Interviewer: The target is a DUF7666 domain-containing protein from Eubacteriales, possibly a single domain of it: MIAYKAFQKNLSCLGFQYKETEWNYTEKAACRKTGFHCAENPLDCLIYYSNPDLAQYCVVEVAGERQEEGDDSKIACTQLRIVRRLTLLELLIEGVAYMLQYPHRRLSKIIQIEKGSPMGGFTVVRGKHPIGKGRKDTILLLIREDIKGNIVNFSVIIIDGKEYVPNVYYDFDGRKAEE

The starting design is a 94-residue minibinder: MEEVEFEFKGREVIIREIENPNAKPGLATFSVERSEDGEVISVVVFYSVLPKKTLEEYMERLEKAKTEEEKKQIFVELLLERTKFQLKNYLKRN

Co-folded model of the target and the binder:
Amino acid sequence: MIAYKAFQKNLSCLGFQYKETEWNYTEKAACRKTGFHCAENPLDCLIYYSNPDLAQYCVVEVAGERQEEGDDSKIACTQLRIVRRLTLLELLIEGVAYMLQYPHRRLSKIIQIEKGSPMGGFTVVRGKHPIGKGRKDTILLLIREDIKGNIVNFSVIIIDGKEYVPNVYYDFDGRKAEE
Amino acid sequence: MEEVEFEFKGREVIIREIENPNAKPGLATFSVERSEDGEVISVVVFYSVLPKKTLEEYMERLEKAKTEEEKKQIFVELLLERTKFQLKNYLKRN
């Protein structure tokens, strides 16, 4: 099973040091208690690891005993292998693909509605007229919905401090909003 | 080639690329269309300048893919590569 996990930069989490080249094993899995924890929804990695300078995001494979908790796509497992490292941009694009694949699943808590401000290194907004702002190097992911809440467009903008400046709202088309 | 089509998790996915001289540099924009029954998902990408790496390479990889996870990975790689292409200024500096 493929899932996603955020680690500290040295590939540790909650005092456990993960091996990158082989399977990691533990005896028991219970959500929020024991075992290795990861997320089915890539965006849920960002709930507690929102700063890409402090976190390493990865695609992981899970196996062994598993327990799932449905409210934040969290998975507890006894066997975990790191498949590849992801940048924040890569993780966000994985999140878009997840939402396109599973349009009826609950939205991640990191998604803001209609209007959004930076959360660590990103701003992810869904809405009919989504607008967002960020700090320098923030990635804006603006997702336009139709009246039924279906994704009909998405845009990615990087706040580079030149064409897109910090603390200014931008709309889906990259135009300044709320002047 | 401006279009690639593949089946993914029982749905038809179509990716189209369209040159739009009015597309703003430094902005990566994707349109998503769905058939009324949800059986078809179409992703349309608009560029001010078409990328050199064509959809043909992605189509060949999708045809060889043996699992749904491989198809998902190729789909994500396509979206990511096109995002990076449209965001040239940021990606070129690092």

How does it sit?

Designer: The binder's third strand pairs with a target strand, its Ala28, Phe30 and Val32 making backbone hydrogen bonds to target Val156, Phe154 and Val152. Its second helix lays Phe75, Leu79 and Leu80 against a target helix bearing Leu89, Ile93, Ala97 and Leu100. All structures and effects here come from computed predictions and comparisons between them, not from measurements.

Interviewer: Would Arg11Leu with Arg34Asn hurt how this binder sticks?

Designer: Yes, it's predicted to hurt badly. In the parent, the best design so far, these strand arginines hydrogen-bond to the backbone of target Gln101 and Ile151. Shorter replacements may lose those anchors, but the variant can't be placed reliably, and neither mutation can be blamed alone.

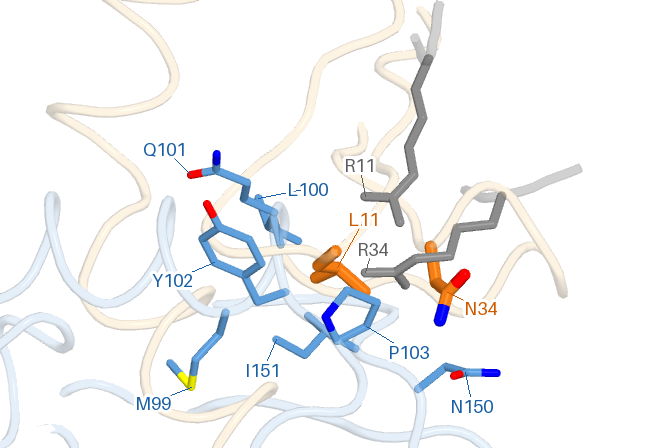
Arg11Leu and Arg34Asn are overlaid on the parent's pose near target Gln101 and Ile151, with old side chains gray, new ones orange and target residues blue. In every panel, a dashed line is a polar contact in that particular model; some don't hold up in repeat predictions, and the text doesn't count them.

Interviewer: Do Glu5Lys and Phe8Leu leave binding intact?

Designer: Yes, and they're predicted to improve it, so both carry forward. On the binder's first strand, position 5 has no lasting contact either way, while leucine at 8 rests on target Gln101 as phenylalanine did. Elsewhere, binder Arg11 gains packing on target Pro103, and binder Lys72 a salt bridge to target Glu94, so the benefit may be indirect.

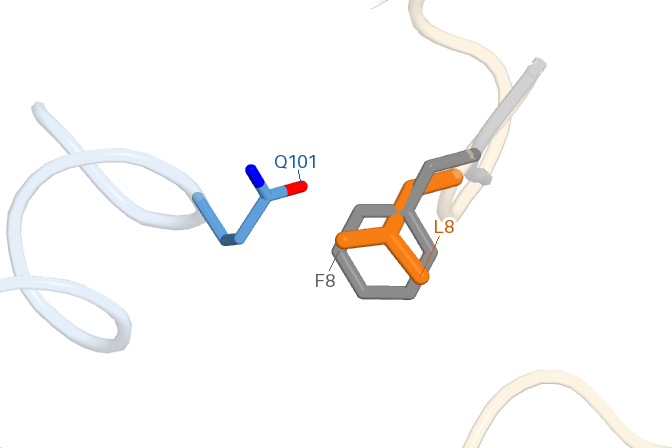
Phe8Leu is shown beside target Gln101.

Interviewer: Glu2Asp would impair recognition of the target. True?

Designer: Not true; predicted recognition improves, making this the parent. Neither acid holds a target contact from this loop. Binder Arg34 gains a hydrogen bond to the backbone of target Leu100, but the contacts don't explain how the mutation helps.

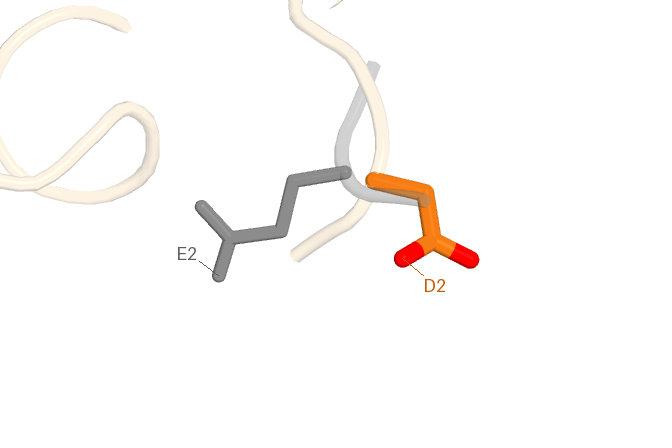
Glu2Asp is shown with no target residue near enough to draw.

Interviewer: Rate Ala28Thr: helps, hurts, or neutral?

Designer: It hurts, in the prediction. The alanine's backbone bond to target Val156 disappears, the binder shifts, and its neighboring Leu27 and Thr29 lose contacts too. The larger, branched threonine may not fit this strand pairing.

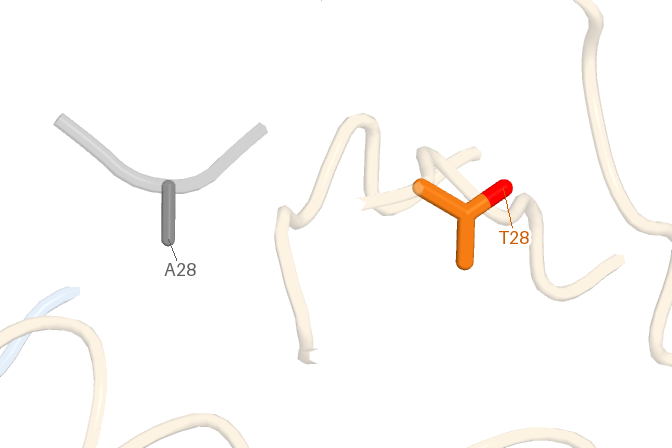
Ala28Thr is shown with the parent overlaid on the new pose and no target residue in range.

Interviewer: Is binding better after Leu80His, or not?

Designer: No, it's predicted to be worse. This helix leucine nestles against target Leu89, Glu90 and Ile93. Histidine loses Leu89, and binder Lys72 loses its salt bridge. A polar ring probably suits this largely greasy patch less well.

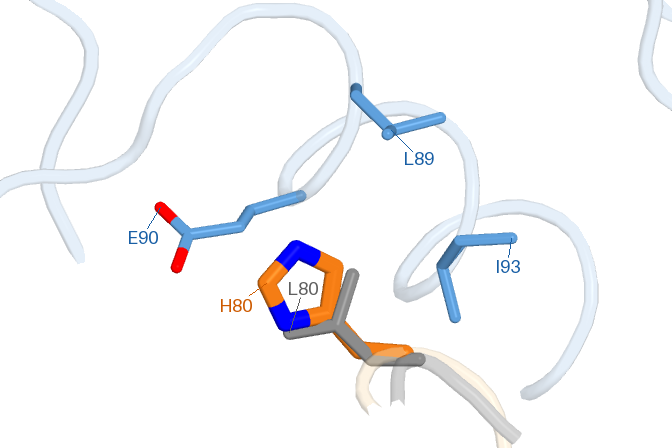
Leu80His is shown with target Leu89, Glu90 and Ile93.

Interviewer: Does Gly26Tyr with Leu80Lys lose or gain affinity relative to the parent?

Designer: It loses a great deal of predicted affinity. Where the loop glycine only grazed the target, tyrosine lies against target Asn153 and Phe172. The lysine forms a salt bridge with target Glu94, but leaves Leu89 and approaches the target's positively charged Arg84. The binder shifts and loses some strand pairing; either mutation could be responsible.

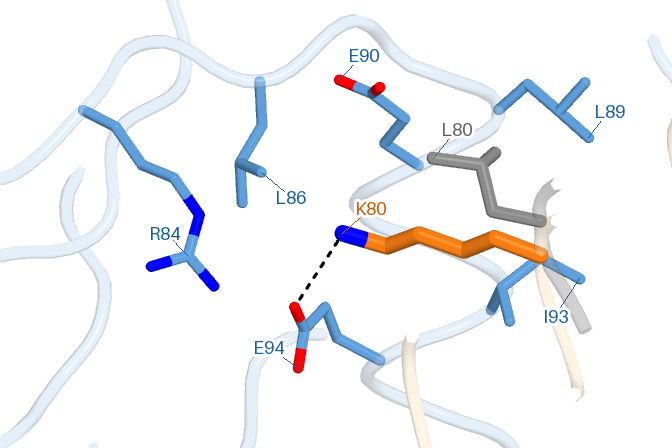
Leu80Lys is shown among target Arg84, Leu89, Glu90, Ile93 and Glu94.

Interviewer: Would Lys24Ser with Phe75Trp hurt the binder's hold?

Designer: Yes, a large loss is predicted. The loop serine hydrogen-bonds to target Tyr164, which lysine only brushed. On the helix, tryptophan meets target Ala97 where phenylalanine met Leu100, and binder Leu8 and Lys72 lose contacts. The bigger ring may disturb the fit, though its effect isn't isolated.

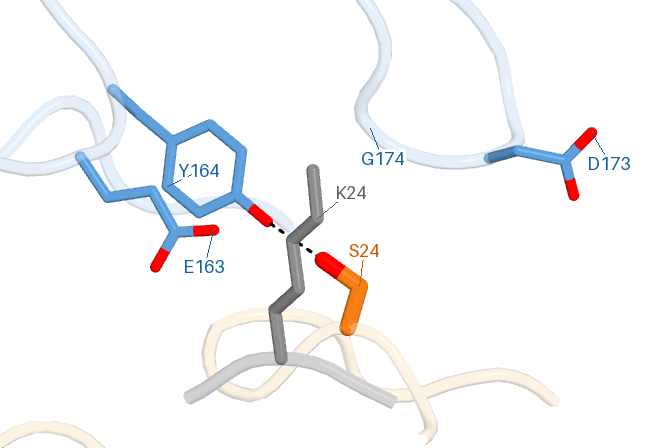
Lys24Ser is shown near target Tyr164 and Gly174.

Interviewer: Do Arg34Ile and Val43Lys leave binding intact?

Designer: Yes, and modelled binding improves, so this becomes the parent. The arginine bonded to the backbone of target Leu100 and leaned on Pro103; isoleucine lies against Leu100 and Gln101. The lysine skims target Ile151 and Val152, where valine had no stable contact.

The binder also shifts. Its fourth strand gains packing, Ile41 on target Pro103 and Val44 on target Val152, while its Lys9 and Leu27 lose contacts. The new nonpolar contacts may explain the gain, but the credit belongs to the pair.

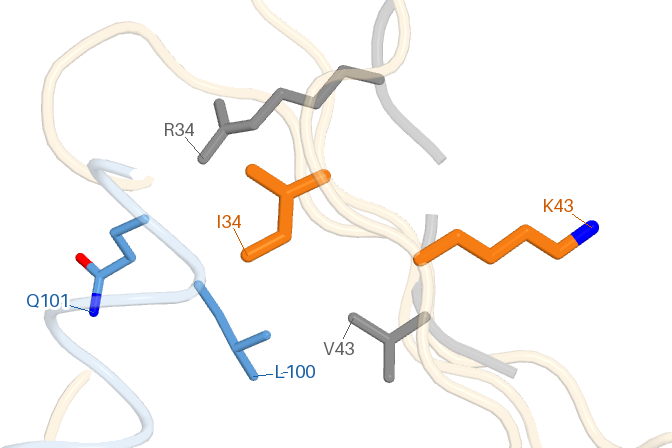
Arg34Ile and Val43Lys are shown with target Leu100 and Gln101, the parent overlaid on the new pose.

Interviewer: Phe75Trp with Gln86Ile would impair recognition. True?

Designer: True, predicted recognition is severely impaired. In the parent's helix, Phe75 now rests on target Ala97, and Gln86 just reaches target Phe154. No trustworthy pose emerges for the variant. Both designs with tryptophan here fare badly, suggesting it is too bulky, but each carries another mutation.

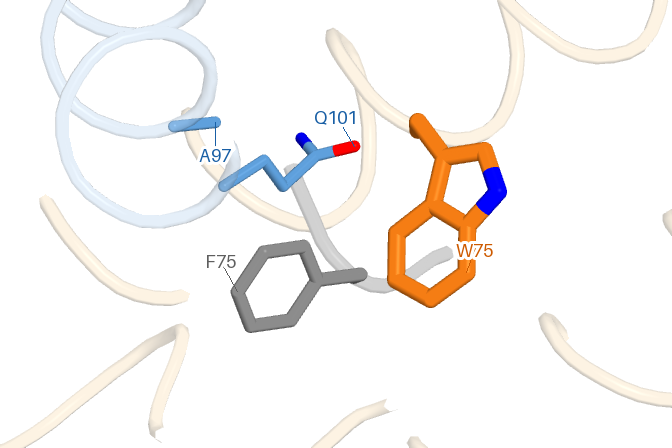
Phe75Trp is overlaid on the parent's pose beside target Ala97 and Gln101.

Interviewer: Does Phe46Tyr help, hurt, or make no difference?

Designer: It's predicted to hurt greatly. This fourth-strand phenylalanine sits against target Asn153 and Phe154, while tyrosine hardly reaches them. The only addition is a hydroxyl, which presumably lacks room or a hydrogen-bonding partner there.

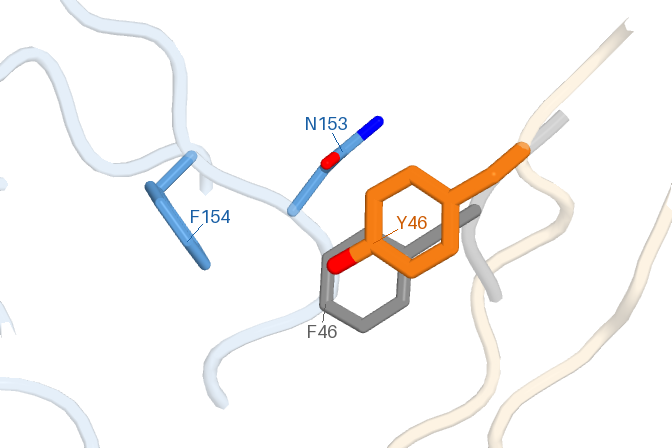
Phe46Tyr is shown with target Asn153 and Phe154.

Interviewer: Is binding better after Gln86His?

Designer: Not better; it's predicted to be about the same, so the parent stays. Glutamine grazes target Phe154 and histidine grazes target Val156. Neither seems to contribute much from this helix position.

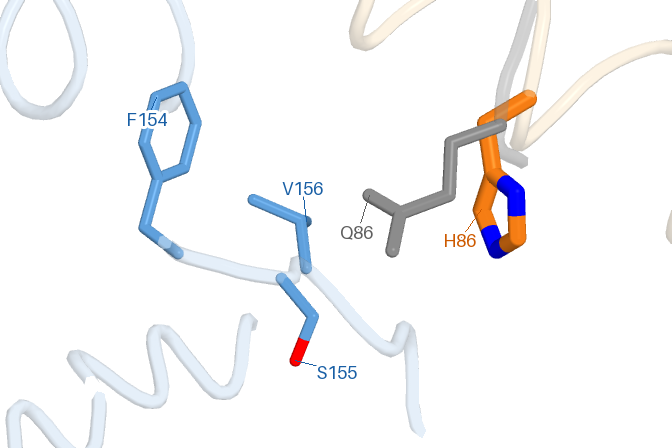
Gln86His is shown near target Phe154, Ser155 and Val156.

Interviewer: Does Ile41Leu with Val44Glu lose or gain affinity?

Designer: It's expected to lose heavily. In the parent, Ile41 covers target Pro103, and Val44 sits among target Leu100, Ile151 and Val152. Burying a charge in that hydrophobic cluster is the likelier problem, but with two mutations and no dependable pose, that remains an inference.

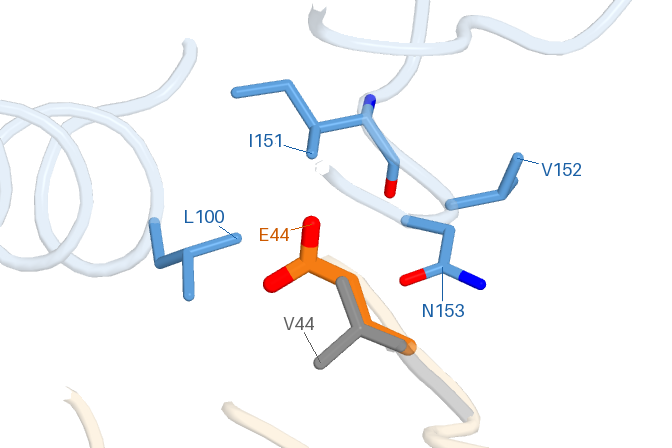
Val44Glu is overlaid on the parent's pose among target Leu100, Ile151 and Val152.

Interviewer: Would Val44Tyr with Phe46His hurt how it sticks?

Designer: Yes, severely, by prediction. The parent's two side chains pack along the target stretch from Ile151 to Phe154, which their replacements only skim. The binder shifts, and its helix residues Gln73 and Val76 lose target Arg84 and Ile93. Disturbing the strand seems to loosen the helix too.

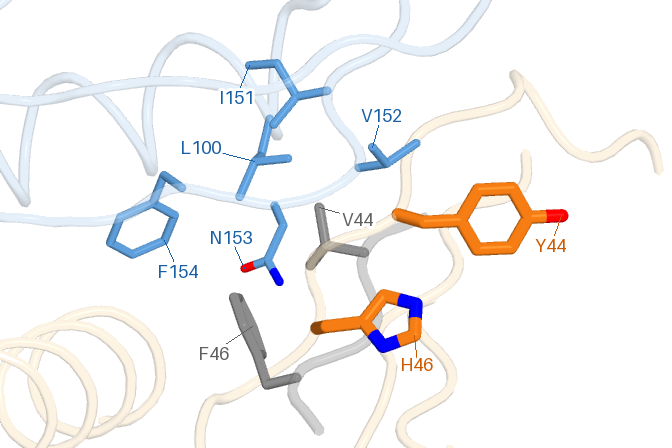
Val44Tyr and Phe46His are shown with target Leu100 and Ile151 through Phe154.

Interviewer: Does Leu87Arg leave binding intact?

Designer: Yes, predicted binding is essentially untouched, and the parent stays. This helix leucine contacts target Val156 and Ile158. Arginine keeps only Ile158, and binder Asn94 loses its hydrogen bond to target Glu163. Arginine's long carbon stem may partly stand in for leucine.

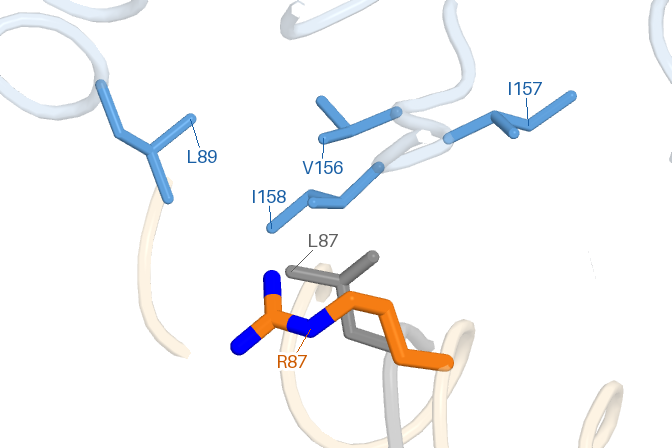
Leu87Arg is shown near target Val156 and Ile158.

Interviewer: Val44Tyr alone would impair recognition. True?

Designer: True, it's predicted to be impaired. Tyrosine keeps target Leu100 but gives up Ile151 and Val152, probably being too large for valine's niche. Binder Gln73 and Val76 again lose contacts, though binder Arg93 gains a salt bridge to target Glu163. The drop is smaller than with Phe46His included, suggesting the histidine adds harm of its own.

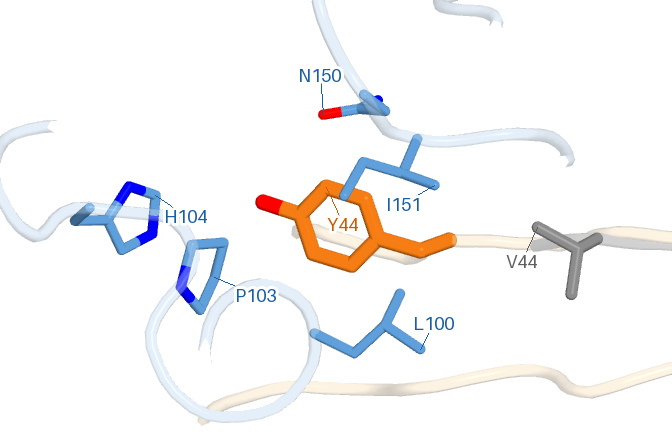
Val44Tyr is shown near target Leu100 and Ile151, the parent overlaid on the new pose.

Interviewer: Rate Arg11Trp with Asn94Met: helps, hurts, or neutral?

Designer: It hurts a lot, as modelled. Tryptophan lies against target Leu100 and Gln101 but lacks arginine's bond to the Gln101 backbone. Methionine, at the binder's tail, still touches target Glu163 without asparagine's hydrogen bond. Binder Val76 also loses target Ile93. Nonpolar bulk apparently doesn't replace those polar links, though their separate worth is unknown.

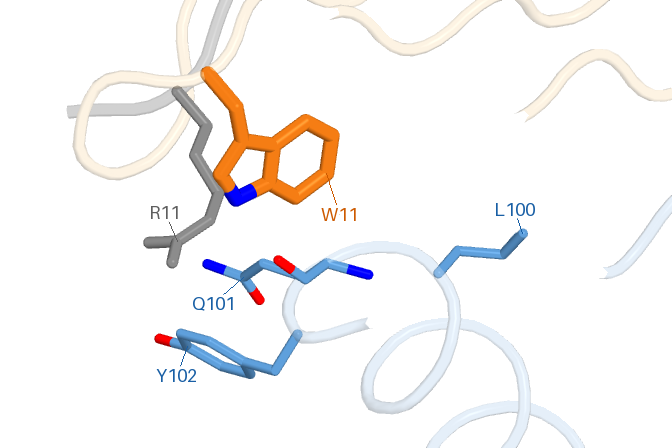
Arg11Trp is shown with target Leu100, Gln101 and Tyr102.

Interviewer: Which design comes out best overall?

Designer: The one carrying Glu2Asp, Glu5Lys, Phe8Leu, Arg34Ile and Val43Lys. It is predicted to bind far better than the start, with a confidently modelled interface: MDEVKFELKGREVIIREIENPNAKPGLATFSVEISEDGEVISKVVFYSVLPKKTLEEYMERLEKAKTEEEKKQIFVELLLERTKFQLKNYLKRN

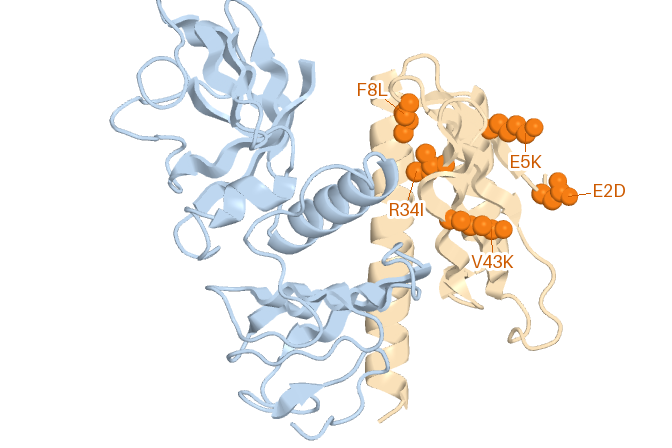
The whole final complex shows the target in pale blue and the binder in pale orange, with side chains that differ from the start as orange spheres.

Interviewer: What does this target want from a binder?

Designer: The predictions favor closely fitted nonpolar side chains: a compact valine at binder position 44 against target Leu100, Ile151 and Val152, phenylalanine at 46 against target Asn153 and Phe154, and leucine at 80 against target Leu89 and Ile93. Paired mutations give less certain support to isoleucine at 34, phenylalanine at 75, and an arginine at 11 that reaches the target's Gln101 backbone.

They tolerate histidine at binder position 86 and arginine at 87. They disfavor threonine at 28 in the original strand pairing, polar groups at 46 and 80, bulk and probably charge at 44, and possibly tryptophan at 75.